# Nanobody substitutions against a B box-type domain protein

The surface this nanobody covers combines a helical stretch bearing isoleucine, leucine and threonine with neighbouring strands and cysteine-containing loops, where charged and nonpolar side chains mingle. It belongs to a B box-type domain-containing protein from Thermoprotei, and the sequence shown may be just one domain of that protein.

Target sequence: MYCEICGKKIRKVKRCKMCGRIVCESDFDEIKKICKICSLTLCELCEKQLAIGYCQRCEKLVCEDCSVKINAGYLCKNCYAYLER

Starting nanobody: QVQLVESGGGLVQPGGSLRLSCVASGFTYEPGYVTVYGWFRQAPGKEREGLSLITGERRPRTSYSDSVKGRFTISRDNAKNTVYLQMNSLKPEDTAVYYCVAFEIKLGRIYSYWGQGTQVTVSS

Structure prediction before any mutation:
């Protein structure tokens, strides 16, 4: 079985609970039980879901639940609320 | 078409330094895309190893493997579409082919793009 991040042959299988990918130990975050790509791209507001993009104002990574879609991308809910005041 | 081109490898003595560069082209640079760049290496007879990751944009987040933390620094120049790996305090164990990688997260899926690799040799 091969790691879906780095392509090396896996002896000890790790499964990312966030994206479902099968990865090797070196591509796995043991504390969060997710792959290192998911770990680095979590939403910066909630830390519980994968980001779908960057906020166009503050440049934080944001998930669907913590963002508002605009024409060319996203605003985080904090920046959206700020601009509405 | 996405392309990643590494450079800066070579022969260096133990304790020395090298700076690897990776020029990225063909990416769609839109605010709604999440891209993670990284450096991996593979030494002769060993398994491929992840070294460092960096997020794109102006407020980068980074991570390092324990084997290189404190010695290697990943950075990015957005204007040049270039990712760097500064390697200090090099050891013979750092001898490997070094690969630049990009991970593009799109619609919940991760797509990877790999460079051709650059050789780093640490020897007296």

All structures and binding outcomes here are computed predictions, with no measurements behind them. Residues are numbered sequentially along each chain, without an antibody numbering scheme. Every substitution is in the binder, whose three binding loops are CDR1, CDR2 and CDR3. Each mutant is made from and compared with the incumbent, the best design so far.

## V to R at position 34

Problem: Binder V34, in CDR1, nestles among target T41, I52, G53, Y54 and L61. How does arginine fare there?

Solution: The mutant is predicted to bind worse, so V34 stays. R34 only grazes target A51 and I52, which suggests that its long, charged side chain fits poorly where the compact valine sits.

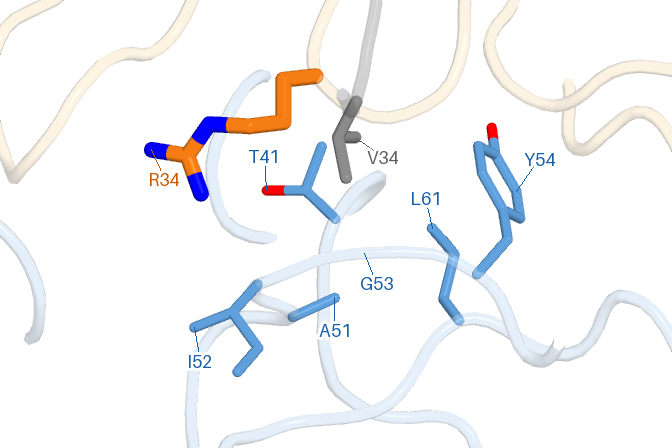
V to R at position 34 near target T41, I52, Y54 and L61, with the old side chain gray, the new one orange and target residues blue. The close-ups each come from a single predicted structure, whose polar contacts are dashed; a bond that most other predictions lack is treated as absent in the text.

## T to I at position 35 and F to L at position 103

Problem: Binder T35, in CDR1, hardly reaches target Y54, while F103, in CDR3, rests on target I5 and I37. What happens when both change?

Solution: Predicted binding is weaker, and the pair is dropped. I35 finds no stable partner, and L103 keeps target I37 but loses I5. The missing aromatic ring is a plausible cause, although neither substitution is tested alone.

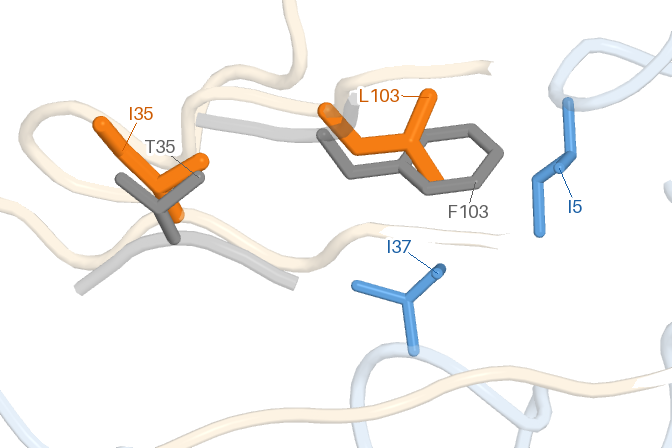
T to I at position 35 and F to L at position 103, with target I5 and I37.

## I to E at position 110

Problem: In CDR3, binder I110 lies against target R21 and I37, and its backbone hydrogen-bonds to R21. What does glutamate do here?

Solution: The substitution is predicted to be harmful, and I110 remains. E110 forms a salt bridge with target R21 but gives up I37 and the backbone bond. The ion pair probably fails to repay the cost of stripping water from a carboxylate beside a nonpolar patch.

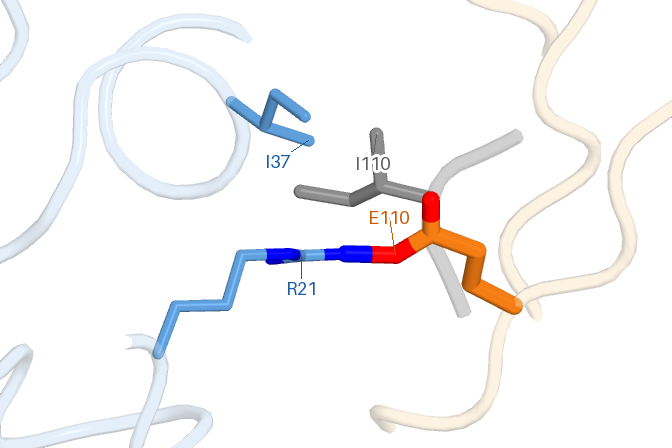
I to E at position 110, with target R21 and I37.

## R to E at position 58

Problem: Binder R58, in CDR2, touches target E59 and forms a salt bridge with it. Does reversing the charge matter?

Solution: Predicted binding is about the same, and the incumbent stands. E58 still touches target E59 and hydrogen-bonds to it through the backbone. The salt bridge apparently contributes little.

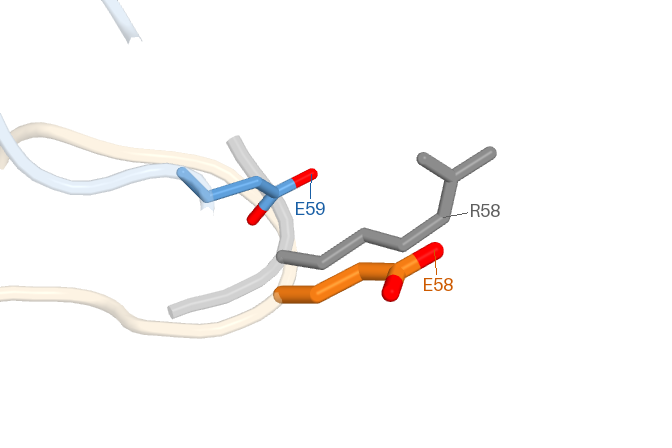
R to E at position 58, with target E59.

## T to V at position 55 and G to I at position 108

Problem: Binder T55, in CDR2, leans on target L40, whereas G108, in CDR3, has no lasting contact. What follows from making both hydrophobic?

Solution: This mutant is predicted to bind better and becomes the incumbent. V55 keeps target L40 and I108 reaches target C19, though binder V34 and I105 lose contact with target T41. Trading a hydroxyl for a methyl beside leucine may help, as may the added nonpolar contact, but their shares cannot be separated.

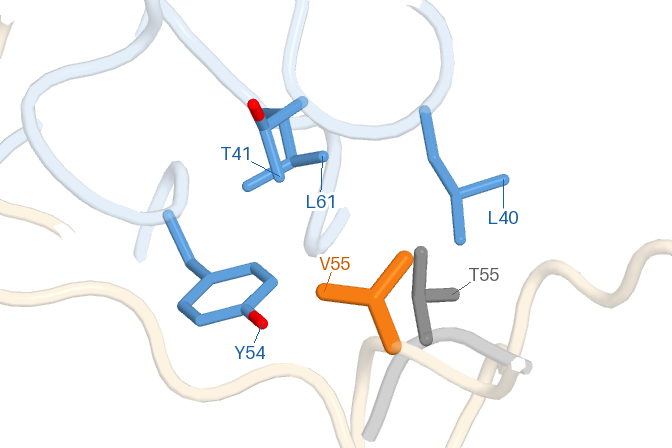
T to V at position 55, with target L40, T41, Y54 and L61.

## R to Y at position 58 and L to K at position 107

Problem: Binder R58 pairs with target E59, and L107, in CDR3, skims target L50 and I52. How do tyrosine and lysine compare?

Solution: Together they are predicted to be harmless, but neither is adopted. Y58 contacts target E59 without a salt bridge, and K107 brushes target L50. Contacts gained elsewhere, including binder P31 with target Y74, bring no evident net benefit.

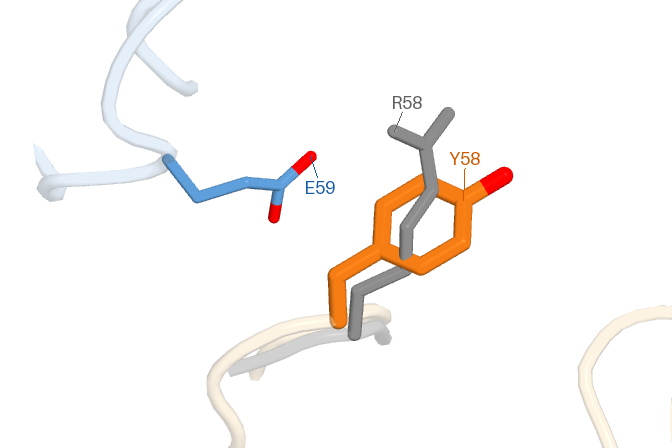
R to Y at position 58, with target E59.

## I to V at position 105

Problem: Binder I105, in CDR3, sits against target I37. What is the effect of trimming it by one carbon?

Solution: The substitution is predicted to boost binding and is carried forward. V105 contacts target T41 instead of I37. The smaller branched side chain may settle more comfortably against the helix, though the swap of partners alone does not explain the gain.

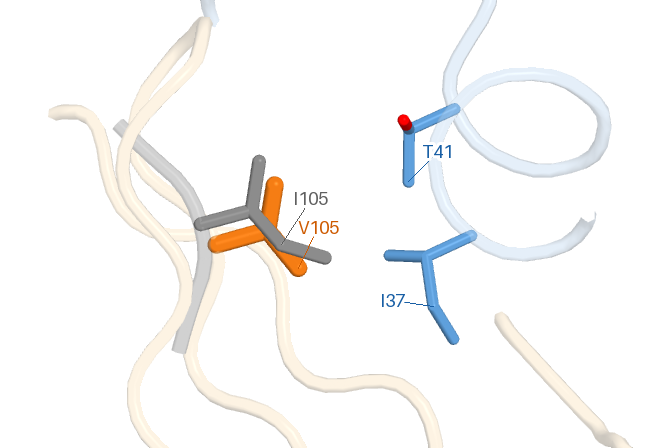
I to V at position 105, with target I37 and T41.

## E to D at position 57

Problem: Binder E57, in CDR2, lies near another negative charge, target E59. Does a shorter acid change anything?

Solution: Predicted binding hardly moves, so E57 is retained. D57 is also close to target E59, and any repulsion presumably persists.

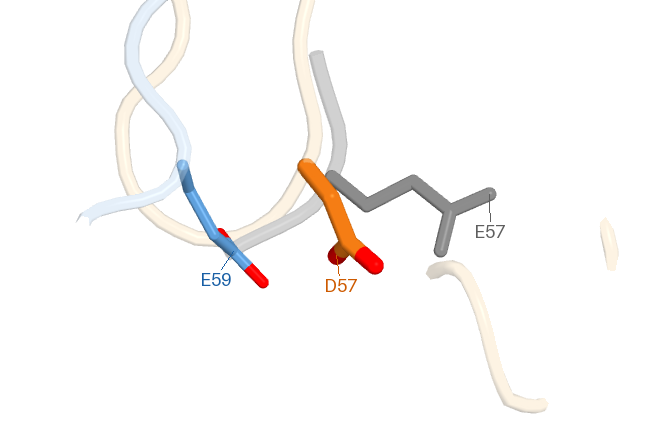
E to D at position 57, with target E59.

## R to H at position 61

Problem: In CDR2, binder R61 lies along target E44 and makes a salt bridge to it. How does histidine perform?

Solution: The mutant is predicted to bind about as well as the incumbent, which stays. H61 touches target E44 and hydrogen-bonds to it, so one polar interaction may stand in for another.

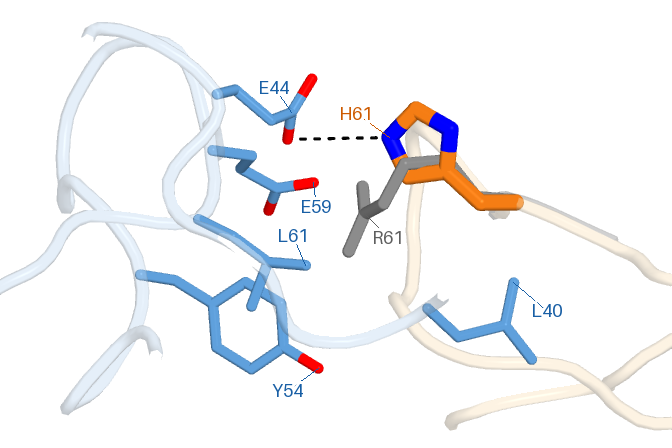
R to H at position 61, with target L40, E44, Y54, E59 and L61.

## I to V at position 110

Problem: Binder I110 spans target R21 and I37. What comes of shortening it to valine?

Solution: The substitution is predicted to be neutral and is not kept. V110 holds target R21 but no longer reaches I37. That contact seems dispensable here, so its loss is unlikely to account for the earlier glutamate result by itself.

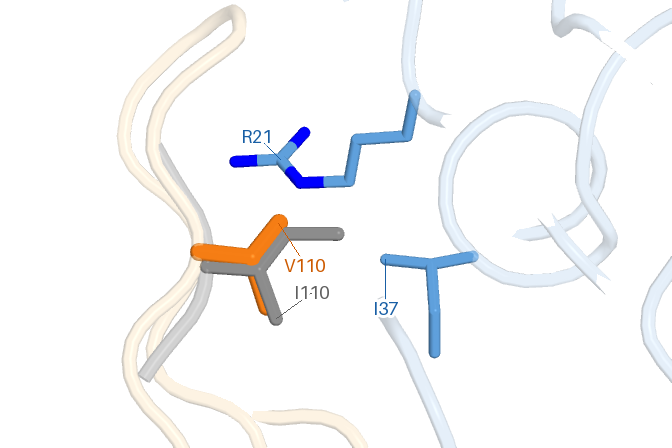
I to V at position 110, with target R21 and I37.

## G to W at position 32 and R to Y at position 58

Problem: Binder G32, in CDR1, lightly touches target I52, while R58 engages target E59 through packing, a salt bridge and a backbone hydrogen bond. What do two aromatic residues bring?

Solution: They are predicted to diminish binding, and the incumbent holds. W32 meets target Y74, Y58 keeps only the packing, and binder R59 loses its bonds to target E44 and E59. Since Y58 is tolerated in an earlier pair, replacing the flexible glycine is the likelier cause, but no mutant isolates it.

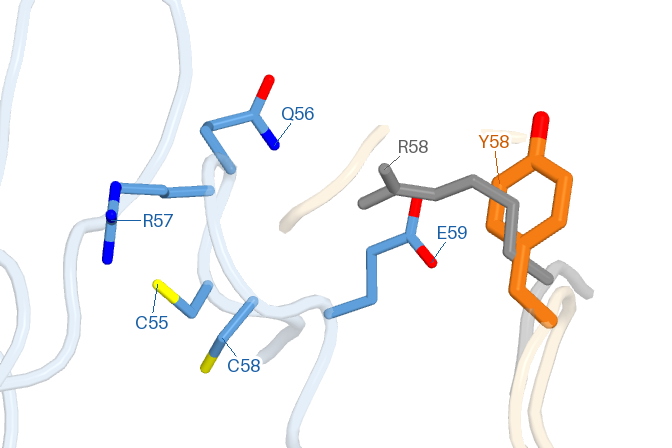
R to Y at position 58, with target C55 through E59.

## R to V at position 61 and I to W at position 110

Problem: Binder R61 forms an ion pair with target E44, and I110 covers target R21 and I37. What if the first shrinks and the second grows?

Solution: Predicted binding is essentially unchanged, and both are set aside. V61 scarcely meets target L40, while W110 spreads across target E4, I5, R21 and I37. Broader packing might offset the lost salt bridge, or each change may matter little.

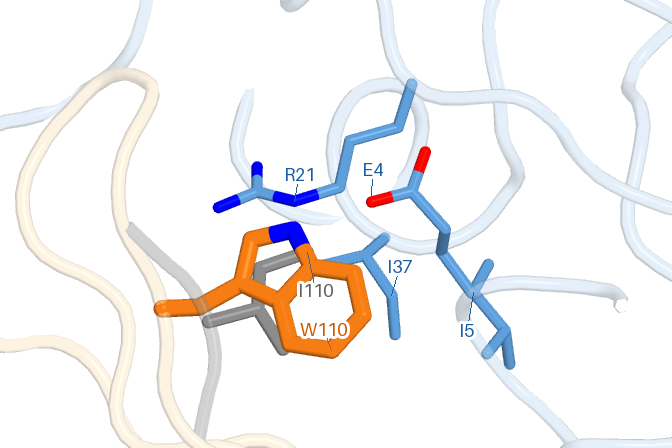
I to W at position 110, with target E4, I5, R21 and I37.

## E to G at position 57

Problem: Binder E57 still faces the like charge of target E59. What does removing its side chain do?

Solution: The change is predicted to be harmless, with no gain to unseat the incumbent. G57 makes only glancing contact with target E59, and binder R59 loses its bonds to target E44 and E59. Perhaps the repulsion is mild, or those losses cancel its relief.

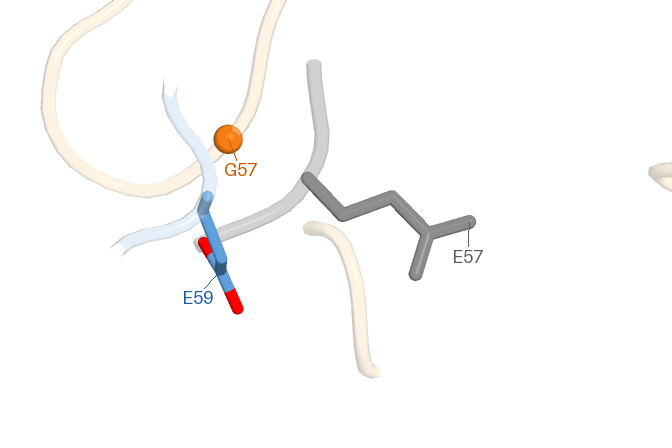
E to G at position 57, with target E59.

## T to I at position 62

Problem: Binder T62, in CDR2, is only just within reach of target L40. How does a more hydrophobic residue fare?

Solution: Predicted binding stays level, and T62 remains. I62 also merely brushes target L40, so the position is probably too peripheral to bury much extra surface.

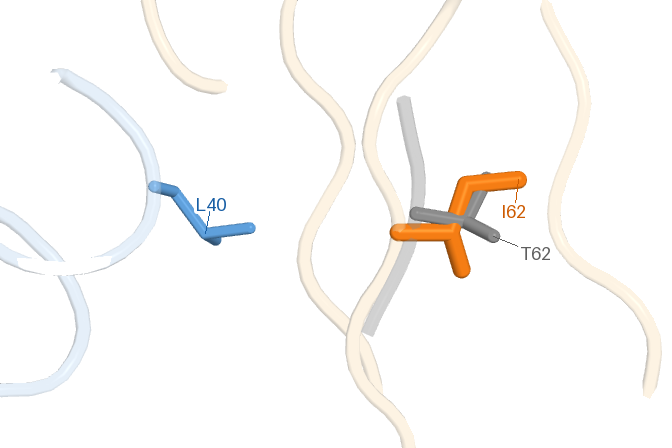
T to I at position 62, with target L40.

## V to E at position 34 and V to L at position 55

Problem: Binder V34 presses on target T41 and L61, and V55 on target L40. What results from an acid at one site and a larger hydrophobic residue at the other?

Solution: The mutant is predicted to bind much like the incumbent and does not replace it. E34 shifts to target Y54, while L55 touches both target L40 and T41. Leucine may compensate for packing lost at position 34, so glutamate cannot be assumed harmless alone.

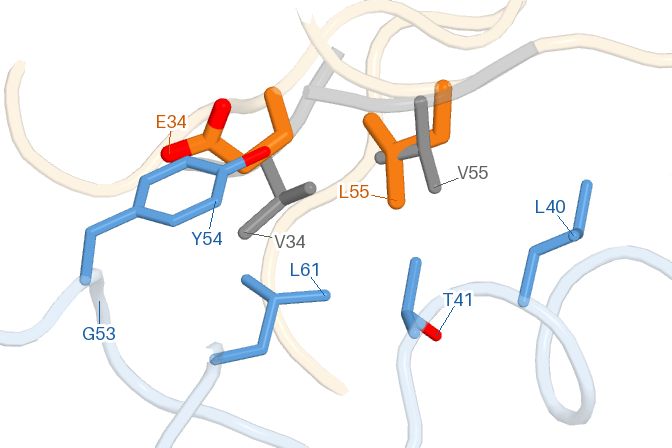
V to E at position 34 and V to L at position 55, with target L40, T41, Y54 and L61.

## V to D at position 55

Problem: Binder V55 rests on target L40. How does aspartate, similar in size, behave there?

Solution: Predicted binding is far weaker, and V55 stays. D55 leaves target L40 to touch and hydrogen-bond with Y54, while binder R58 and R59 lose their backbone bonds to target E59. A charge beside the leucine is probably costly to bury and unsettles the loop.

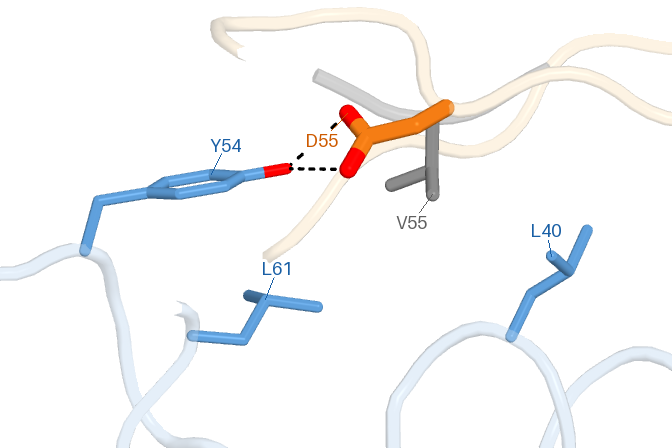
V to D at position 55, with target L40, Y54 and L61.

## I to E at position 110, alongside V55, V105 and I108

Problem: Binder I110 still contacts target R21 and I37, but CDR3 has changed since the earlier glutamate mutant. What does the acid do in this setting?

Solution: It is again predicted to diminish binding and is rejected. E110 forms a salt bridge with target R21 and loses I37, while binder I108 loses its backbone bond to R21. The repeat suggests that negative charge suits this site poorly.

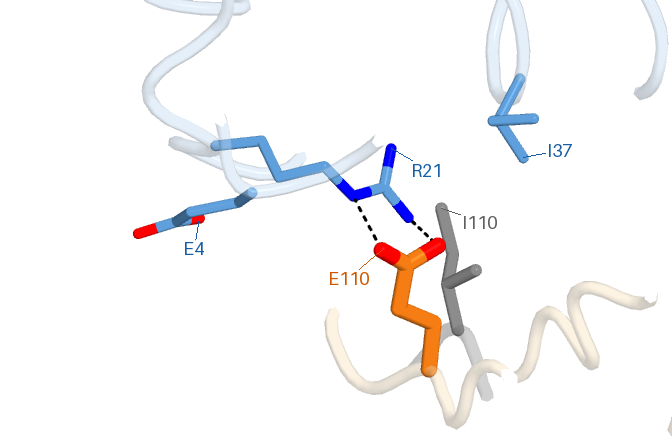
I to E at position 110, with target E4, R21 and I37.

## R to D at position 109

Problem: Binder R109, in CDR3, has only marginal contact with target R21. What follows from reversing its charge?

Solution: The substitution is predicted to be helpful, giving a new incumbent. D109 is just as marginal against target R21, so contacts do not explain the result. Swapping repulsion for attraction at a distance is one possibility.

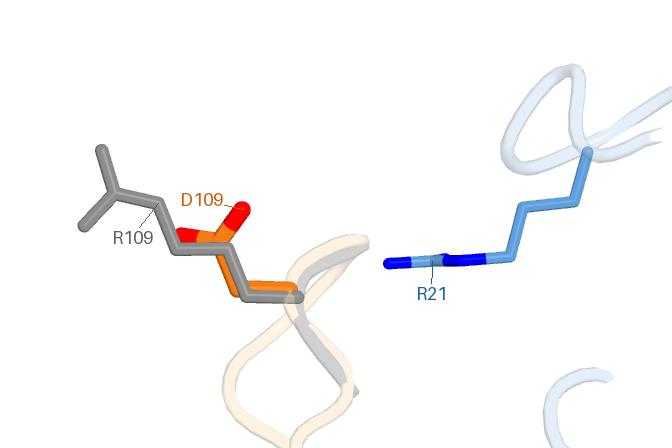
R to D at position 109, with target R21.

## The resulting design

The overall best design carries T to V at position 55, I to V at position 105, G to I at position 108 and R to D at position 109. It is predicted to bind far better than the start, and its interface is modelled with confidence.

Final nanobody: QVQLVESGGGLVQPGGSLRLSCVASGFTYEPGYVTVYGWFRQAPGKEREGLSLIVGERRPRTSYSDSVKGRFTISRDNAKNTVYLQMNSLKPEDTAVYYCVAFEVKLIDIYSYWGQGTQVTVSS

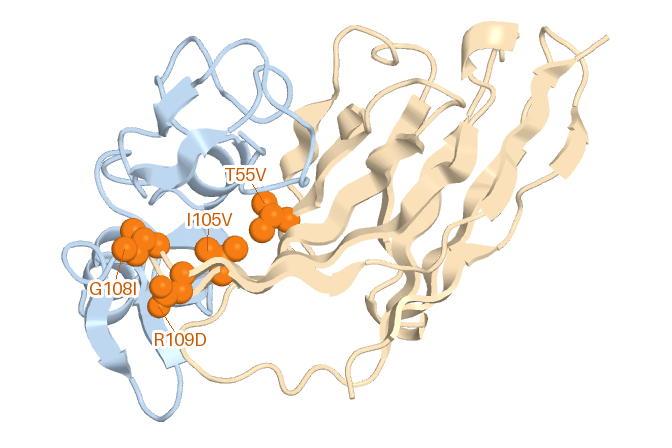
The whole final complex, with the target pale blue, the binder pale orange and side chains that differ from the start as orange spheres.

## What this target wants from a binder

The predictions favor nonpolar cover for target I37, L40 and T41, supplied by binder V34, L53, V55, F103, V105 and I110. Valine is preferred to isoleucine at position 105, and V55 is favored together with I108, which reaches target C19. F103 appears worth keeping, on the evidence of a paired substitution. Binder framework residues F40 and W114 cover target C6, though neither is varied.

Charge seems best placed at the margin. Near target R21, an acid is favored at binder position 109, while the closely packed position 110 prefers a hydrophobic side chain. The salt bridges of binder R58 and R61 appear replaceable, and positions 57 and 62 are indifferent to the substitutions tried.

The predictions argue most strongly against aspartate at position 55, and also against arginine at 34, glutamate at 110, and tryptophan at 32 combined with tyrosine at 58. A new hydrogen bond or salt bridge is no guarantee of stronger predicted binding when it brings a charge into a nonpolar contact.